Scientist: The target is a peptidase M10 metallopeptidase domain-containing protein from Bacillota, with this sequence: MKKSMWKVILTGALLYTAVVLPPASAYTTLGGKYASSTISYIPQGLTANYSLAMADGIAAWNNANVDASFTYTSNVSAANLVLRQDAYGANIGWNARTANKPVMTSGTYTKSDIDFNTSAMDGMTVTARKGTAAHELGHVFGLDHVTDGKQVMSIYGVRTTSVPGPDDIKGVNALY

The starting design is a 64-residue minibinder: MINTTKPLTAKAYISDGGPAATIYNDEFVVSFDLMPVPKKEIKARVEKIIKNEFPNVKDYTLEF

Modelled complex:
Amino acid sequence: MKKSMWKVILTGALLYTAVVLPPASAYTTLGGKYASSTISYIPQGLTANYSLAMADGIAAWNNANVDASFTYTSNVSAANLVLRQDAYGANIGWNARTANKPVMTSGTYTKSDIDFNTSAMDGMTVTARKGTAAHELGHVFGLDHVTDGKQVMSIYGVRTTSVPGPDDIKGVNALY
Amino acid sequence: MINTTKPLTAKAYISDGGPAATIYNDEFVVSFDLMPVPKKEIKARVEKIIKNEFPNVKDYTLEF
């Protein structure tokens, strides 16, 4: 019986089918994450536009179907995440940044800072500032950048959303 | 600002979707929401960020 030759043909067709699978519009990760799925935060010196951006970005993630969340704390020394703003300059080349500490690419975060650059972000719409805040909060979870503009982890000029997309949600759920 | 003298690695991805910058060493990882720039300008943009944000760093590696 030549049934093994038919299995080889079917295996070949299956491998062809696997190659045709949609590209992974996947998340990327920084390599670290928080030990807890609840991340405490406190704003420090945010003006009205940036307090709104923070609140909108926090709500975007907390209302997403992710297995992690952000929770306000009034204790700055105990907070995991501190959100700040300053006029860093329009020519510095970035809108916002997130620093996660004290980890290498495979470690556990204990502290994060978000810095909003008001020089760059004052000219944004309310929706664009929300999108930038949600993007930075994705970094706090441990997500890195992607190229798909339907994901909040795409960059400002590419991003077409102000809330987590499906791959952003998959990424947080894979980490937490 | 993160004050470090340790060497840095900067991932500066160039794609059709635009630039991404993630800068790290064994103490931290810092990720940036960038303004889009042409592919030719991504290296200069990332080097400017390194000089402004990590002024005490002498050694760094760029990954593209």

Colleague: Every structure and every change in binding here is a prediction, not a measurement.

Scientist: Take G17K/D26E, both in binder loops. G17 grazes the target's I155 and V158, and D26 its V103 and M104. Is this variant predicted to bind better, worse or the same as the starting design?

Colleague: Better, so it becomes the parent, the design that further swaps build on. K17 rests against target V158, while E26 keeps the same faint contacts. Lysine's long carbon chain may suit the nonpolar valine, but the effects of the two swaps can't be separated.

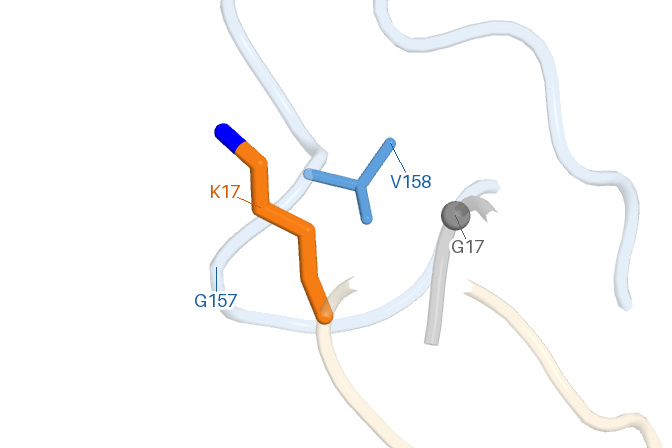
G17K near target G157 and V158, with the old binder laid onto the new pose, the old side chain gray, the new one orange and target residues blue. Each close-up shows one of several predicted models, with close polar atoms joined by dashes; the text follows the consensus of the predictions, so the two can differ.

Scientist: Binder S15, in strand 1, brushes target I155. S31, in strand 3, pairs its backbone with target T98 and lies against H139. With S15T/S31A, should we expect an improvement?

Colleague: No, expect a steep decline. T15 has no lasting target contact, while A31 keeps both of serine's. Binder A20 and M35 even gain packing against target I155 and A90, so the contacts don't readily explain the drop, and neither swap can be blamed alone.

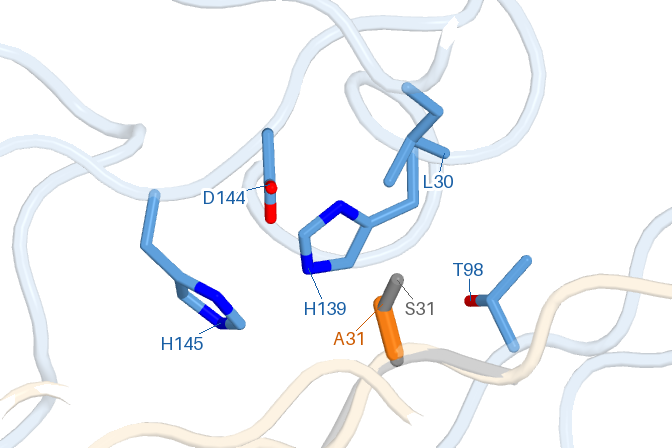
S31A among target L30, T98, H139, D144 and H145.

Scientist: Binder loop residues N3 and V57 have no stable contact with the target, and N52 in helix 1 just reaches its I92. After N3E/N52T/V57A, does predicted binding go down?

Colleague: No, it stays about level, and the parent is unchanged. T52 settles against I92, plausibly through its methyl group, but with no net benefit.

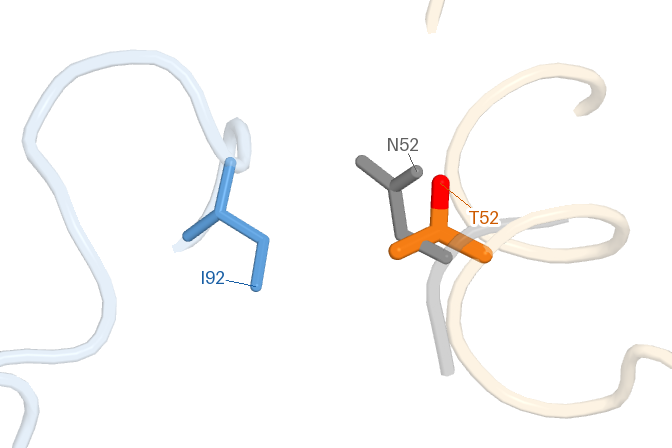
N52T beside target I92.

Scientist: I14, in the binder's strand 1, makes no consistent target contact. How does I14Y compare with the parent?

Colleague: It is predicted to bind better, and is carried forward. Y14 only skims target I155, but binder S15 now packs there, and M35 meets target A90. Meanwhile binder K17 loses target V158, and D33 loses a hydrogen bond to target N95 and its salt bridge to R159. With such mixed changes, the benefit may be indirect.

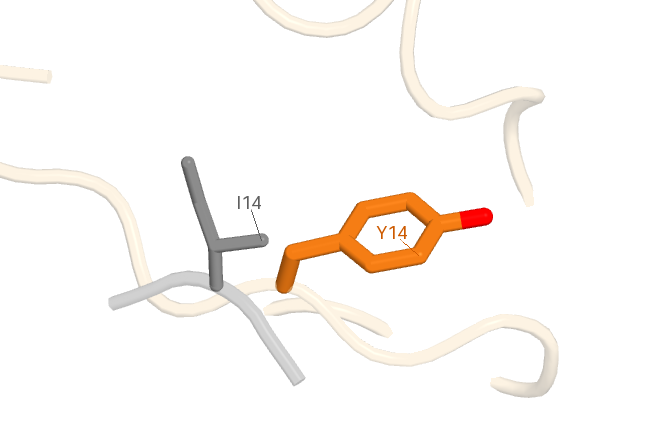
I14Y, with no target residue close enough to be drawn.

Scientist: F28, in binder strand 3, lightly touches target N100, K101 and P102. If we introduce F28H, should the binder improve?

Colleague: No, a large decline is expected. H28 holds no steady contact, and the binder's packing shifts elsewhere: S15 moves from target I155 to T147, and K17 from target G157 to V158. The smaller, more polar ring may alter how this particular parent sits.

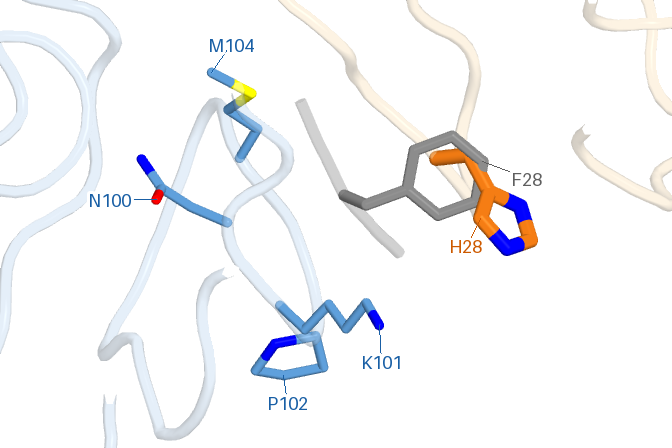
F28H near target N100, K101, P102 and M104.

Scientist: Binder Y13, in strand 1, hydrogen-bonds to target D144 and leans on H145. Does Y13E lower the computed binding?

Colleague: Yes, sharply. E13 still meets H145 but loses the bond to D144. The swap removes an aromatic ring and puts a negative charge near an aspartate, and either could be costly.

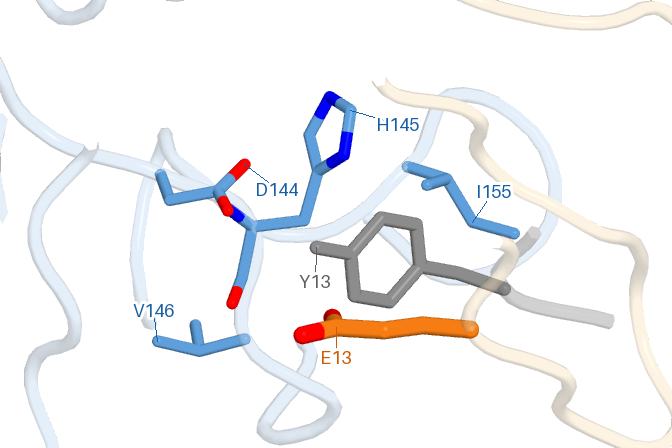
Y13E with target D144, H145, V146 and I155.

Scientist: The binder's loop residue E26 sits at the fringe of target P102, V103 and M104. Is E26Y better, worse or the same?

Colleague: Far worse in the prediction. The variant can't be placed reliably on the target, so there are no new contacts to interpret. Perhaps this loop needs glutamate's charge or accommodates a bulky ring poorly.

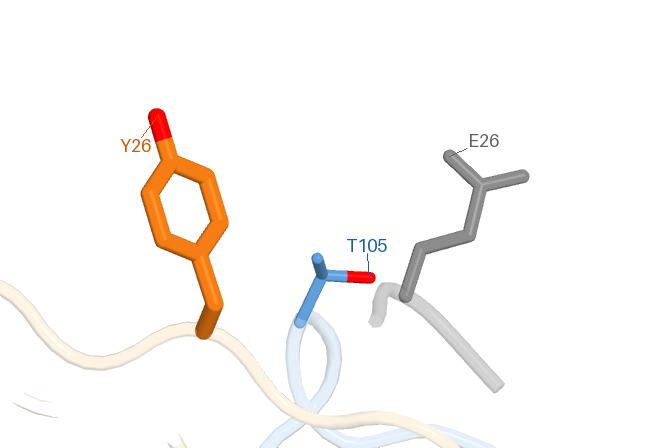
E26Y near target T105, with the variant laid onto the parent's pose.

Scientist: P19, in binder strand 2, has no regular partner on the target. Should we expect P19A to help?

Colleague: Yes, an improvement is expected, and this becomes the parent. A19 only grazes target I155, but binder D33 regains its hydrogen bond to target N95 and its salt bridge to R159, and binder L34 adds a backbone bond to N95. Some packing by binder S15, K17 and L34 is lost. Alanine restores the backbone NH that proline lacks and may let the strand settle more naturally.

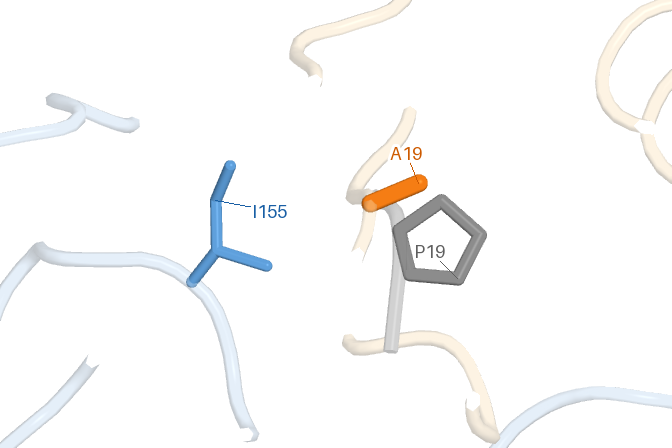
P19A beside target I155.

Scientist: In the same strand, A21 makes slight contact with target H145. After A21P, does modelled binding fall?

Colleague: Yes, a long way, and no trustworthy bound arrangement emerges. Proline restricts the backbone and removes a hydrogen-bond donor, so it probably disrupts the binder's sheet.

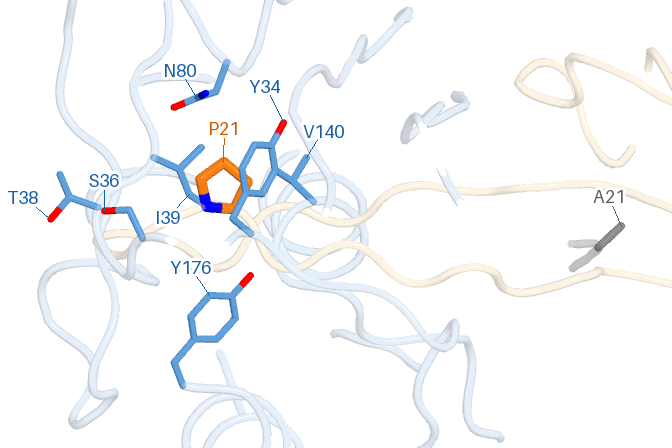
A21P, with the variant laid onto the parent's pose and target Y34, S36, T38, I39, N80, V140 and Y176 drawn.

Scientist: Binder V29, in strand 3, nestles against target L30, N100 and Y109 and pairs its backbone with N100. Where does V29A stand against the parent?

Colleague: Its predicted binding is much worse. A29 packs only against target M104, and the backbone pairing is gone, as is the salt bridge from binder K11 to target D144. Valine's branched side chain likely both fills this largely nonpolar patch and keeps the strand extended.

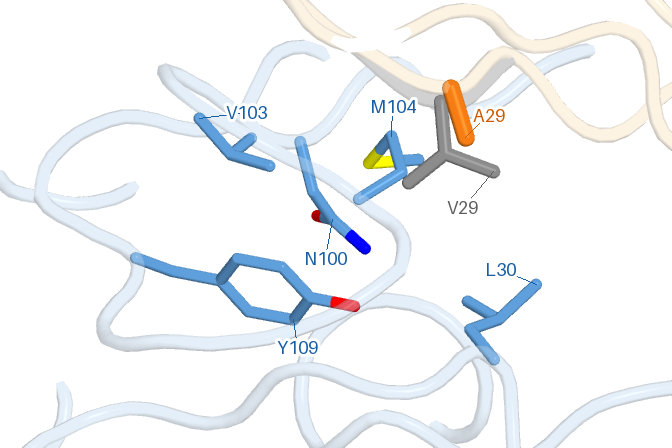
V29A among target L30, N100, V103, M104 and Y109.

Scientist: Suppose we combine them as F28H/V29A. In the parent, F28 brushes target N100 and K101, and V29 holds that same patch. Should we expect a gain?

Colleague: No, expect a large loss. H28 has no stable contact, and A29 again trades its partners for target M104. Binder K11, Y13 and T22 each lose an interaction with target D144, and new contacts along target I155 to G157 don't compensate. Losing valine may be enough to account for this.

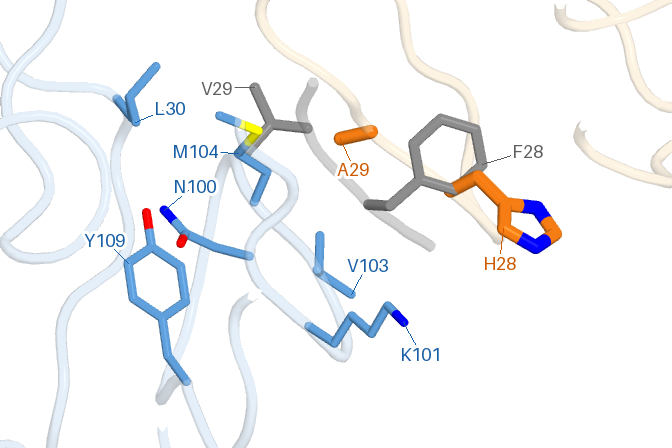
F28H/V29A with target L30, N100, K101, V103, M104 and Y109.

Scientist: Binder Y13 now lies against target D144 and H145, still hydrogen-bonding to D144. Does predicted binding drop with Y13F?

Colleague: No, it holds about level, and the parent keeps tyrosine. F13 loses the hydrogen bond but packs against target D144, H145 and I155. The hydroxyl thus looks dispensable, which suggests that Y13E suffers from the missing ring or the added charge.

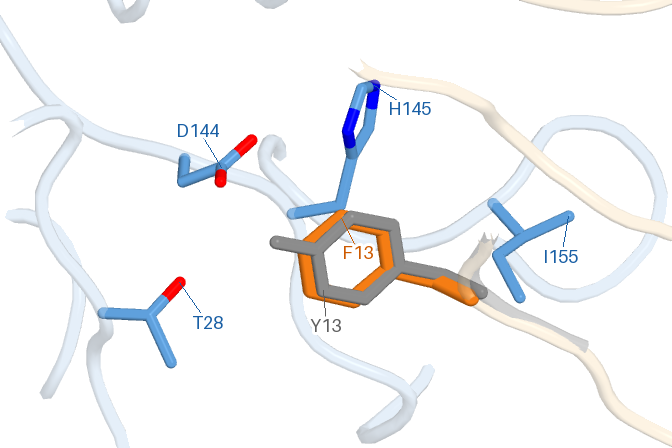
Y13F with target T28, D144, H145 and I155.

Scientist: Binder Y24, in strand 2, has no lasting target contact. F28 skims target N100 and K101, and S31 pairs with target T98 and rests on H139. Is Y24Q/F28H/S31A better, worse or the same?

Colleague: Better, by prediction, and it is the new parent. Q24 hydrogen-bonds to the backbone of target L30, H28 stays marginal, and A31 keeps serine's contacts. Binder K17 and A19 gain backbone bonds to target G157 and I155, though packing on target Y109 and R97 thins and binder K11 loses its salt bridge. Glutamine's amide bond is a tempting explanation, but Y24Q isn't isolated. Both other swaps appear in much poorer variants, so their effects may depend on the surrounding sequence.

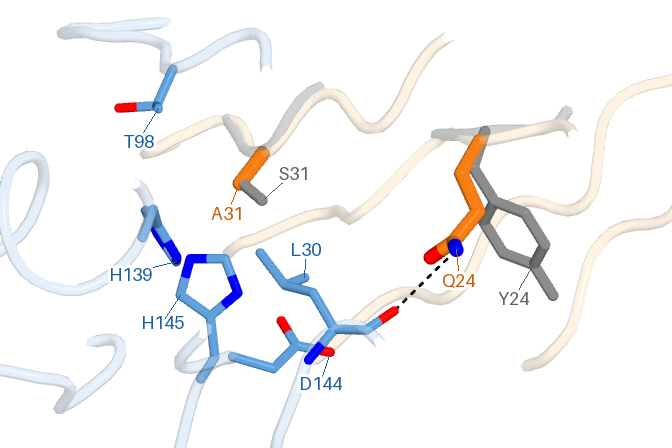
Y24Q and S31A with target L30, T98, H139, D144 and H145.

Scientist: Binder D33, in strand 3, pairs its backbone with target N95 and A96 and forms a salt bridge with R159, but sits near the target's like-charged E136. R45, in binder helix 1, bonds to the backbone of target G93. Would D33F/R45K be an improvement?

Colleague: No, expect no meaningful change, so the parent stays. F33 keeps the backbone pairing and packs against target N95, T132, Y156, G157 and R159. K45 hardly reaches G93, and binder K48 loses its bond to target N91. Added packing and relief from charge repulsion may offset the lost polar interactions.

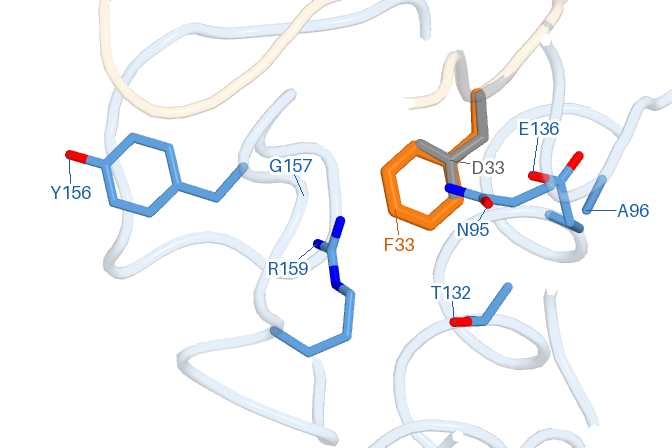
D33F among target N95, A96, T132, E136, Y156, G157 and R159.

Scientist: In this parent, loop residue E26 rests against target M104. After E26L, does computed binding go down?

Colleague: Yes, heavily. L26 only brushes target V103 and M104. Binder A19 loses its backbone bond to target I155, and T22 its packing on target L30. Leucine might seem a good match for methionine, but with tyrosine also faring badly, this position appears to prefer an acidic or polar side chain.

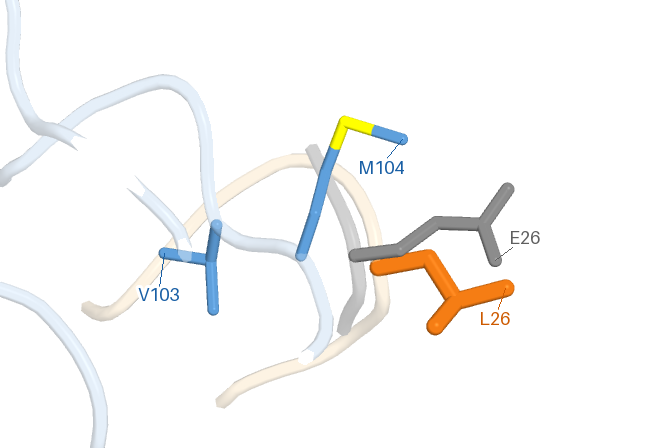
E26L beside target V103 and M104.

Scientist: Binder S15, in strand 1, lies against target I155. Is S15E better, worse or level with the parent?

Colleague: About level in the prediction, and it isn't kept. E15 packs against target T147 and V158 instead, while binder K17 and A19 lose their backbone bonds to the target. The longer side chain seems to exchange one hold on this target loop for another.

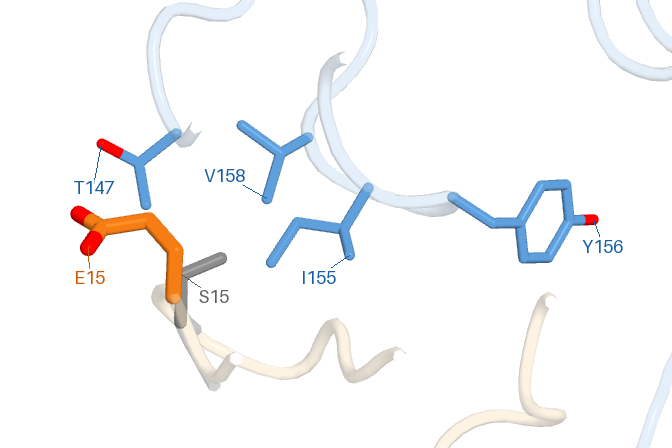
S15E with target T147, I155, Y156 and V158.

Scientist: Binder K11, in strand 1, grazes target D144. K17 touches target Y156 and pairs with G157, while V29 touches target L30 and P102 and pairs with N100. Should we expect K11Y/K17A/V29G to improve things?

Colleague: No, expect a severe decline. Y11 has no steady partner, A17 merely packs against G157, and G29 keeps only glancing contacts, so both backbone pairings disappear. Flexible glycine plausibly loosens strand 3, in line with V29A, though the other swaps may contribute.

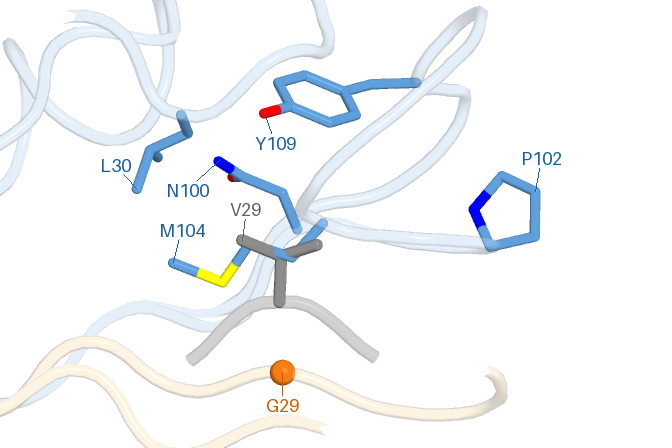
V29G among target L30, N100, P102, M104 and Y109.

Scientist: Which design comes out best overall?

Colleague: The one carrying I14Y/G17K/P19A/Y24Q/D26E/F28H/S31A. It is predicted to bind far better than the start, with a confidently modelled interface: MINTTKPLTAKAYYSDKGAAATIQNEEHVVAFDLMPVPKKEIKARVEKIIKNEFPNVKDYTLEF

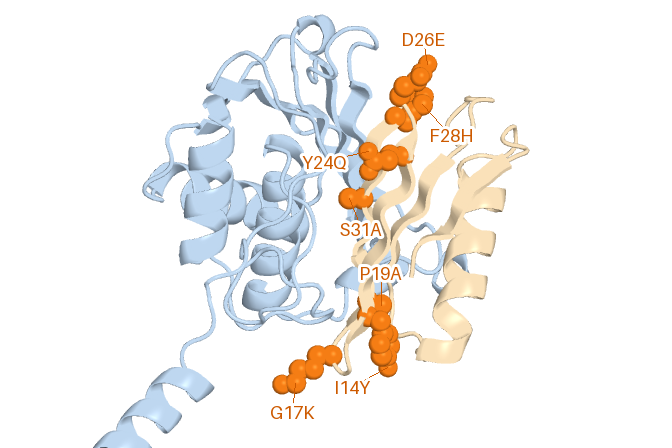
The whole final complex, with the target pale blue, the binder pale orange and side chains that differ from the start as orange spheres.

Scientist: So what does this target want from a binder?

Colleague: The predictions favor an extended strand whose positions 29, 31 and 33 pair with the target backbone at N100, T98, A96 and N95. They favor valine's nonpolar bulk at 29, against target L30. Serine and alanine make the same contacts at 31, and 33 accepts aspartate or, at least alongside R45K, phenylalanine.

Around that strand, they favor an aromatic ring at binder position 13 against target D144 and H145, glutamate at 26 near target M104, tyrosine at 14 and alanine at 19. Binder K17 and Q24 bond to the target backbone, though each arrives with other swaps. Binder F32, M35, I49 and E53 gather around target W94, and binder T22 bonds to target D144, but no variant tests those positions.

The predictions argue against proline at binder positions 19 and 21, shrinking 29, glutamate at 13, and leucine or tyrosine at 26. F28H is also disfavored alone, and fares well only in the design with Y24Q and S31A.